Scientist: The target is the bacterial cytochrome C biogenesis protein CcdA: MSKIIVIFVTASSLDEARKIGQTLVEEGLVACCNIVQMVESIFKWQGKLNIEREVLMIFKTREEKFDTVEKRIKQLHSYEVPEIIAIPITQGSKSYLDWVVNQVTA

The starting minibinder is: GFEVYFRALDRAMAQGDAREARQIFKALREDLRESRRAARAAGDEARDRELDEVIREMIEHVERYEKKFGPEAWENPDKARDNNQ

Computed backbone of the complex, before any changes:
Amino acid sequence: MSKIIVIFVTASSLDEARKIGQTLVEEGLVACCNIVQMVESIFKWQGKLNIEREVLMIFKTREEKFDTVEKRIKQLHSYEVPEIIAIPITQGSKSYLDWVVNQVTA
Amino acid sequence: GFEVYFRALDRAMAQGDAREARQIFKALREDLRESRRAARAAGDEARDRELDEVIREMIEHVERYEKKFGPEAWENPDKARDNNQ
Repeated sequence: MSKIIVIFVTASSLDEARKIGQTLVEEGLVACCNIVQMVESIFKWQGKLNIEREVLMIFKTREEKFDTVEKRIKQLHSYEVPEIIAIPITQGSKSYLDWVVNQVTA
Repeated sequence: GFEVYFRALDRAMAQGDAREARQIFKALREDLRESRRAARAAGDEARDRELDEVIREMIEHVERYEKKFGPEAWENPDKARDNNQ
């Protein structure tokens, strides 16, 4: 029984996010990609505080696709270690969730 | 610039060296991220757009790598050379 997840991924630019999103949808790995065109990311790296403008991608797909999606994003992403995290969808409208399942290949 | 990475990738792929190609991709990604940070800190919008073109070219090379060596080569590059016989 397939559960549905939301995958969050940050990208360096809108162009990068669009390319990754289109590729994953076209390949049937995710049902859709929402793109939030600007987020600020605040983090420490090598002891220094960083504030970067990034783009947030929000994917919906089947839980069992996570490993394949992660591998595909790592291949396409300009970051060596991209942020890729997932949470389960515990509730959603049935017609929308059925649509999500139907868009993702087995 | 970034042309040196793409020439090195072309050479490594022509030689069937999946491990070297993988290492070059890693260095390219690190340079891309550092270059993006620098361009944005400087307000250099032309450079920032230029980096999007570099990323597009990197993705083309990723696709070529996968066609030549197979997608499993990312994790097992030495095995991929055997698979290309």

Colleague: All structures and binding effects here are computed estimates that await experimental confirmation.

Scientist: How does modelled binding shift with Lys26 to Arg, Ile59 to Met and Glu75 to Gln in the binder? The original residues meet target Glu80, Lys19 and Lys71, respectively.

Colleague: It is predicted to shift downward. No reliable bound structure emerges, so contacts cannot explain why.

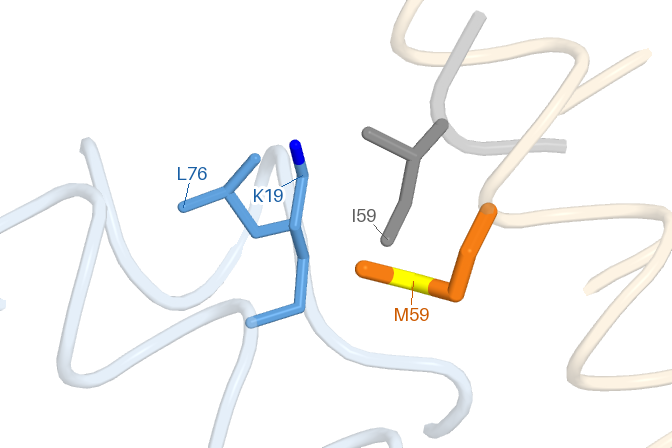
Binder Ile59 to Met near target Lys19 and Leu76, with the old side chain gray, the new one orange and target residues blue. Throughout, dashed lines are the polar contacts of just the one model drawn; a bond that most other predictions lack is treated as absent in the text.

Scientist: Is predicted binding stronger or weaker with Arg33 to Val, Arg37 to Lys and Glu66 to Ser? Both arginines form salt bridges with target Glu52, while Glu66 bonds to target Arg72 and Gln75.

Colleague: It is predicted to be far weaker, and there is no dependable pose. Disturbing several charge pairs together may be responsible.

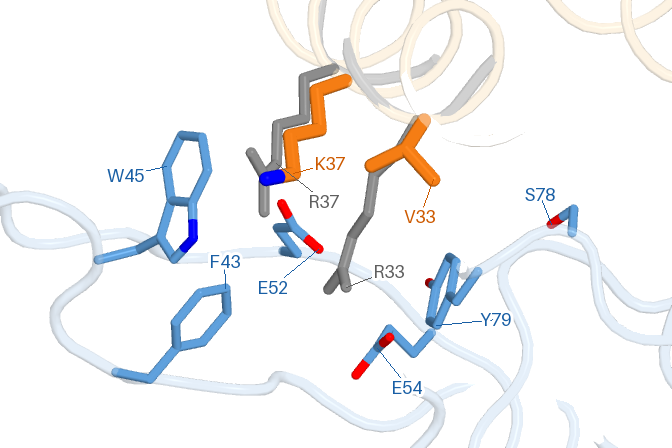
Arg37 to Lys and Arg33 to Val, overlaid on the earlier pose near target Glu52 and Tyr79.

Scientist: Does a variant with Lys26 to Leu, Ile55 to Val and Glu66 to Lys at least match the start? Lys26 touches target Glu80, Ile55 target Ser78, and Glu66 target Arg72 and Gln75.

Colleague: No, predicted binding falls far short, and its placement is uncertain. Target Arg72 might repel the new lysine, but no replacement is isolated.

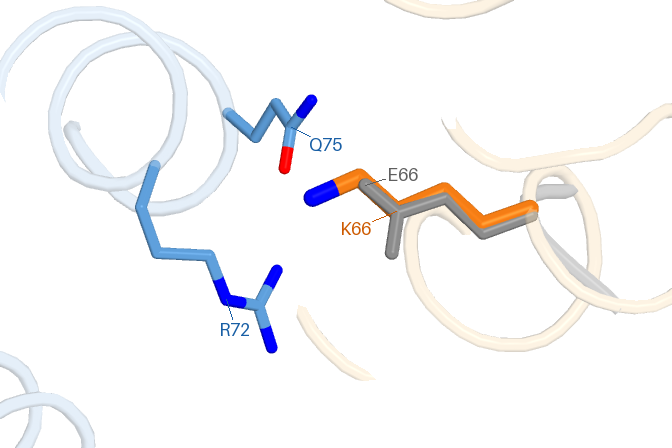
Glu66 to Lys, overlaid on the earlier pose near target Arg72 and Gln75.

Scientist: What shift comes with Arg29 to Lys, Glu57 to Leu and Glu63 to Asp? Arg29 touches target Ser78 and hydrogen-bonds to the target backbone at Gln75 and His77. Neither glutamate has a steady contact.

Colleague: Predicted binding rises, making this the incumbent, the design that replacements now build on. Lys29 bonds to the backbone of target Lys74 and His77, Asp63 gains a salt bridge with target Arg72, and Leu57 finds no lasting partner. Either new interaction could contribute.

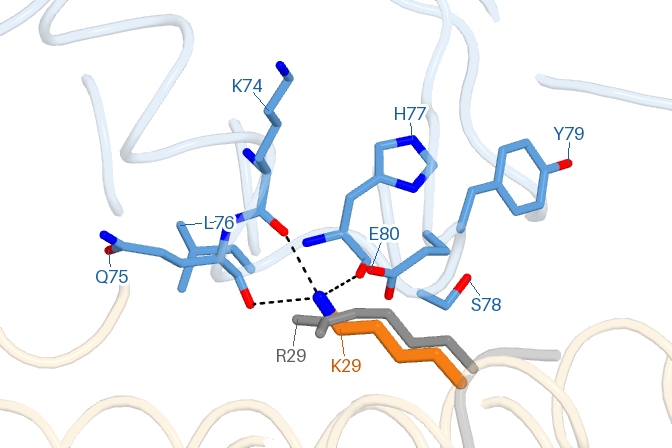
Arg29 to Lys beside target Lys74, Gln75, His77 and Ser78.

Scientist: Is modelled binding stronger or weaker with Ile55 to Ser, Ile59 to Ala and Glu66 to Arg? Ile55 rests against target Glu16 and Ser78, Ile59 against target Lys19 and Leu76, and Glu66 pairs with target Arg72.

Colleague: Much weaker, as computed, with no trustworthy pose. Shrinking both isoleucines may remove packing, and the charge reversal may add repulsion.

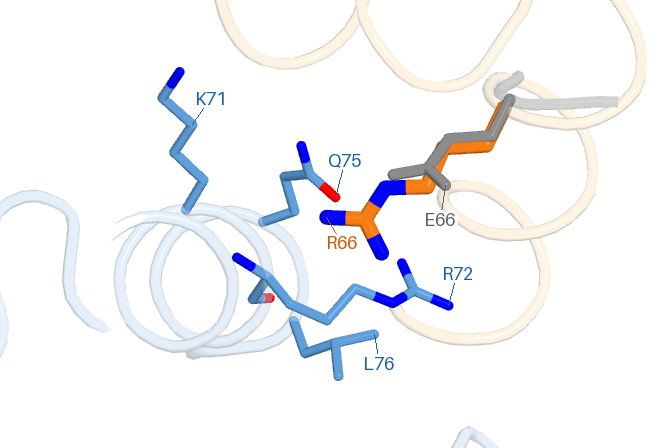
Glu66 to Arg, overlaid on the earlier pose near target Arg72 and Gln75.

Scientist: Does Met58 to Leu keep up with the incumbent? This methionine on binder helix 3 lies against target Ser78.

Colleague: No, it is predicted to fall short. Leucine still touches that serine, but hydrogen bonds to target Lys74 and Ser12 disappear despite gains elsewhere. The branched side chain may reseat the helices.

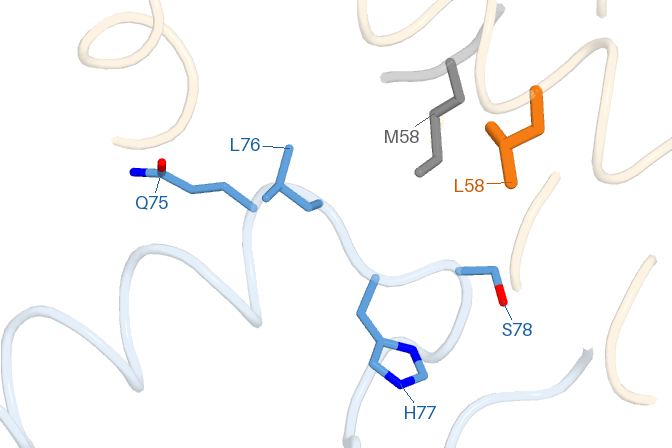
Met58 to Leu beside target Ser78.

Scientist: How does computed binding move with Ser35 to Glu, Asp52 to Glu and Val62 to Ile? Ser35 has no steady partner, Asp52 hydrogen-bonds to target Ser13 beside Asp15, and Val62 touches target Gln75.

Colleague: Downward, by prediction. Glu35 stays unengaged, Ile62 meets target Leu76, and Glu52 touches target Ser13 without the hydrogen bond. The longer acid may fit poorly, though its share is unclear.

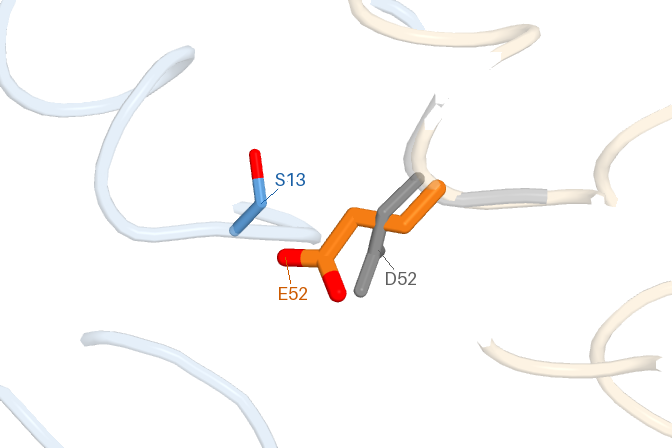
Asp52 to Glu near target Ser13, with the old binder overlaid on the new pose.

Scientist: Is Ile55 to Arg alone predicted to strengthen or weaken binding? The isoleucine sits against target Glu16 and Ser78.

Colleague: It is expected to weaken it greatly, leaving no convincing pose. Despite the nearby acid, this spot probably needs compact nonpolar packing that arginine cannot supply.

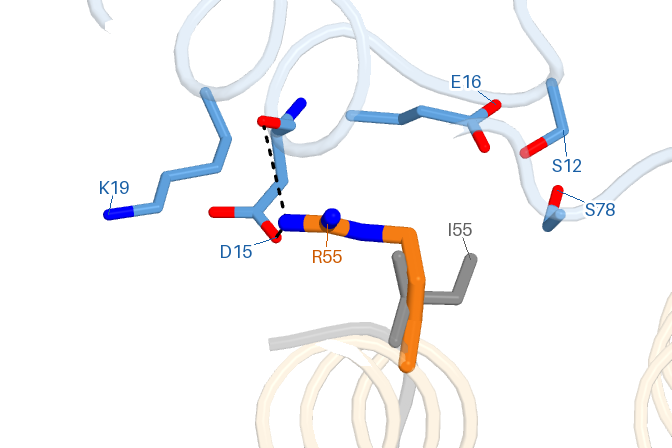
Ile55 to Arg among target Asp15, Glu16 and Ser78.

Scientist: Is Val62 to Arg at least as good as the incumbent? The valine contacts target Gln75.

Colleague: No, modelled binding is weaker. Arg62 bonds to the backbone of target Leu76 and His77, but hydrogen bonds to target Lys74, Ser12 and Ser13 are lost. Accommodating the long side chain may displace those anchors.

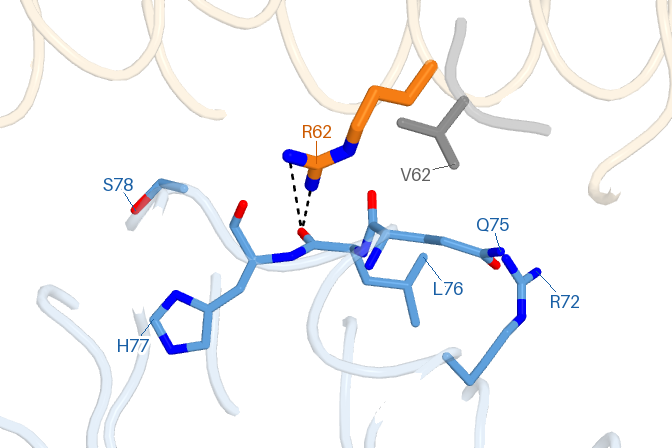
Val62 to Arg near target Gln75, Leu76 and His77.

Scientist: Does modelled binding shift with Leu32 to Arg, Asp52 to Asn and Glu75 to Lys? Leu32 grazes target Ser78, Asp52 bonds to target Ser13, and Glu75 pairs with target Lys71.

Colleague: It drops sharply in the prediction, with no settled pose. Each replacement makes the binder more positive, which may suit the target's basic residues poorly.

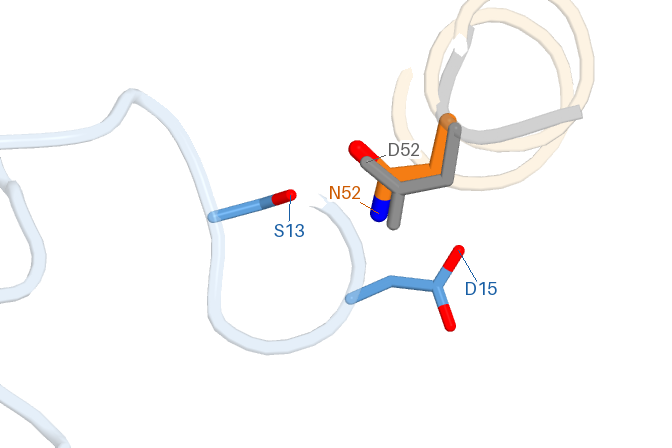
Asp52 to Asn, overlaid on the earlier pose near target Ser13 and Asp15.

Scientist: Is a variant with Leu32 to Phe, Arg56 to Lys and Val62 to Glu expected to be stronger or weaker? Leu32 brushes target Ser78, Arg56 lies against the similarly charged target Lys19, and Val62 meets target Gln75.

Colleague: Far weaker, as modelled, and without a reliable placement. Partly burying a charge at position 62 could be costly, but the effects cannot be separated.

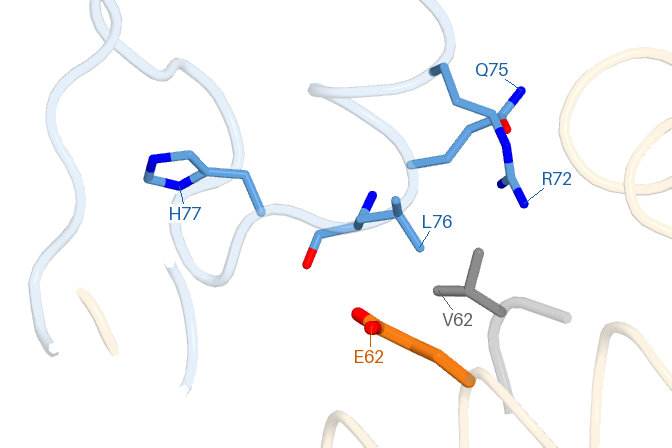
Val62 to Glu near target Gln75 and Leu76.

Scientist: Does Glu66 to Ile clear the incumbent's bar? This helix 3 glutamate forms a salt bridge with target Arg72.

Colleague: Yes, its predicted binding is far stronger, and it becomes the incumbent. Ile66 packs against target Gln75, while binder Arg22 gains a salt bridge with target Glu80. Since binder Asp63 already pairs with target Arg72, nonpolar packing is plausibly worth more here than a second acid.

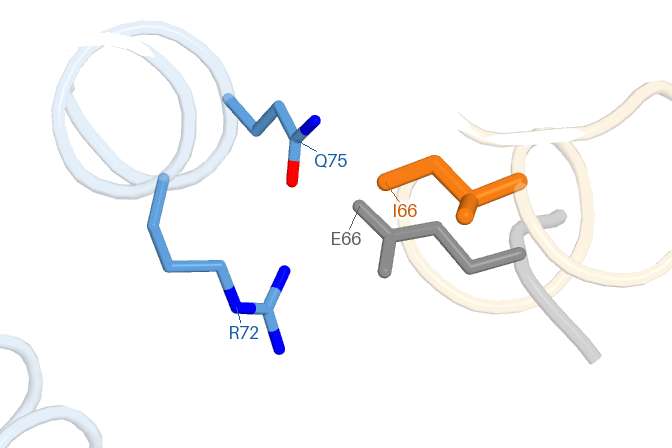
Glu66 to Ile beside target Arg72 and Gln75.

Scientist: Which way does predicted binding go with Arg11 to Ile, Ile59 to His and Glu60 to Pro? Only Ile59 has steady contacts, with target Lys19 and Leu76.

Colleague: Upward, as computed, so all three enter the incumbent. His59 touches target Leu76 and hydrogen-bonds to its backbone, while Ile11 and Pro60 remain unengaged. That bond may explain the gain, although proline, which tends to bend helices, could also alter the fit.

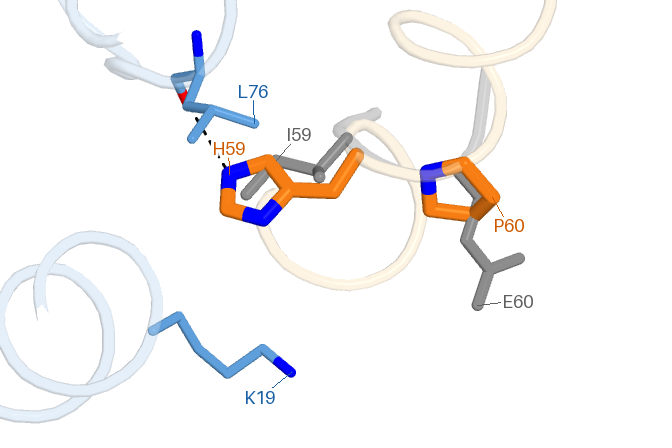
Ile59 to His and Glu60 to Pro, with target Lys19 and Leu76.

Scientist: Is computed binding stronger or weaker with Asp52 to Met? The aspartate hydrogen-bonds to target Ser13 and lies against target Asp15, another negative charge.

Colleague: Much weaker, by prediction. Methionine only skims those residues. The short polar side chain's hydrogen bond apparently outweighs any repulsion between the acids.

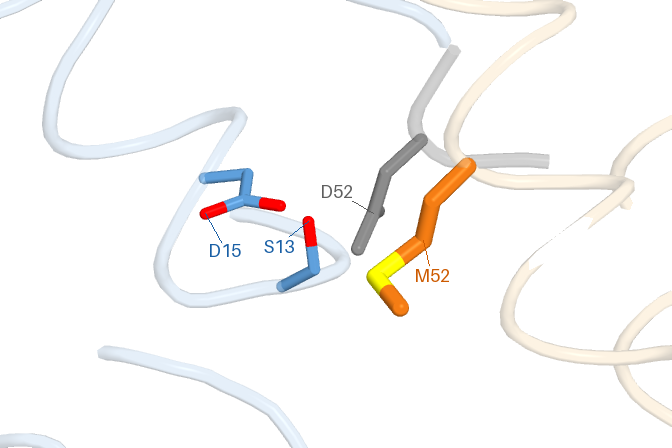
Asp52 to Met beside target Ser13 and Asp15.

Scientist: Does Glu75 to Asp measure up to the incumbent? This helix 4 glutamate now only just reaches target Lys74.

Colleague: Yes, it roughly matches it in predicted binding, but the incumbent stays. Asp75 forms a salt bridge with that lysine, perhaps too exposed to water to add much.

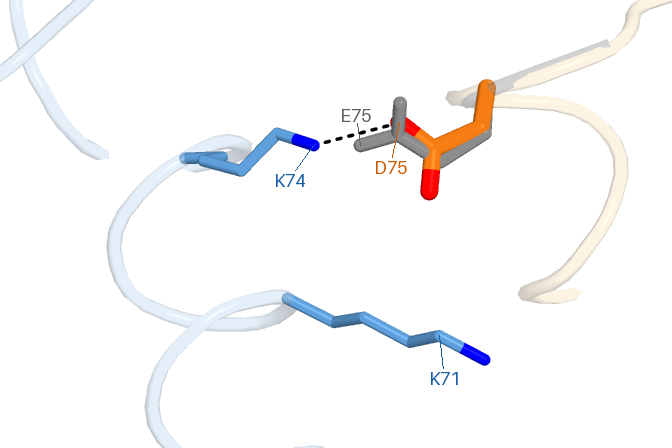
Glu75 to Asp near target Lys71 and Lys74.

Scientist: How does modelled binding respond to Val62 to Gln, Pro71 to Asn and Trp74 to Leu? Val62 and Trp74 press against target Gln75, which Pro71 grazes.

Colleague: It is predicted to fall steeply. Gln62 and Asn71 hydrogen-bond to target Gln75 and Leu74 still touches it, but binder Lys29 loses its bond to target Lys74. The new polar bonds may not repay the loss of valine and tryptophan packing.

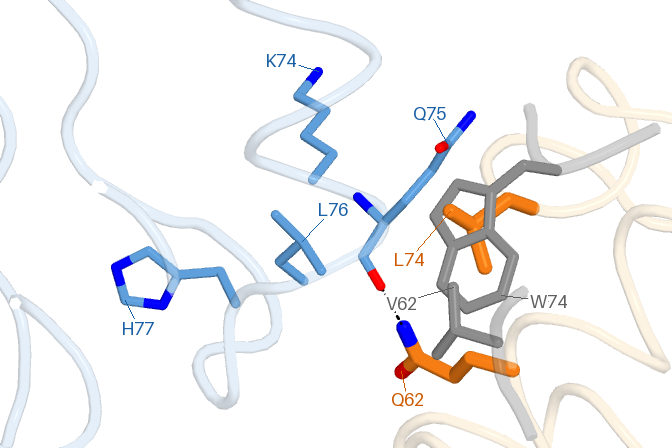
Val62 to Gln and Trp74 to Leu around target Lys74 and Gln75.

Scientist: Which design comes out best overall?

Colleague: The one carrying Arg11 to Ile, Arg29 to Lys, Glu57 to Leu, Ile59 to His, Glu60 to Pro, Glu63 to Asp and Glu66 to Ile. It has a confidently modelled interface and is predicted to bind far better than the start: GFEVYFRALDIAMAQGDAREARQIFKALKEDLRESRRAARAAGDEARDRELDEVIRLMHPHVDRYIKKFGPEAWENPDKARDNNQ

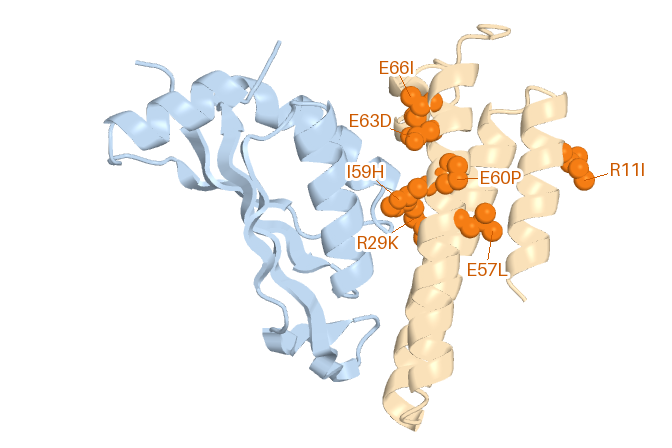
The final complex, with the target pale blue, the binder pale orange and side chains that differ from the start as orange spheres.

Scientist: What does this target want from a binder?

Colleague: The predictions favor nonpolar packing flanked by well-placed polar contacts. Binder Val62, Ile66 and Trp74 gather around target Gln75, and binder Ile55 fits against target Glu16 and Ser78. Single replacements most clearly support isoleucine at 55 and 66 and a hydrogen-bonding aspartate at 52, followed by methionine at 58 and valine at 62.

Binder Lys29 and His59 bond to the target backbone, and Asp63 pairs with target Arg72, though each arrives alongside other replacements. Arginines on binder helix 2 engage target Ser12, Glu52 and Glu80.

The predictions disfavor arginine at binder position 55 or 62, leucine at 58, and giving up the hydrogen bond to target Ser13. An added hydrogen bond or salt bridge is no assurance of a gain, particularly when existing anchors are lost.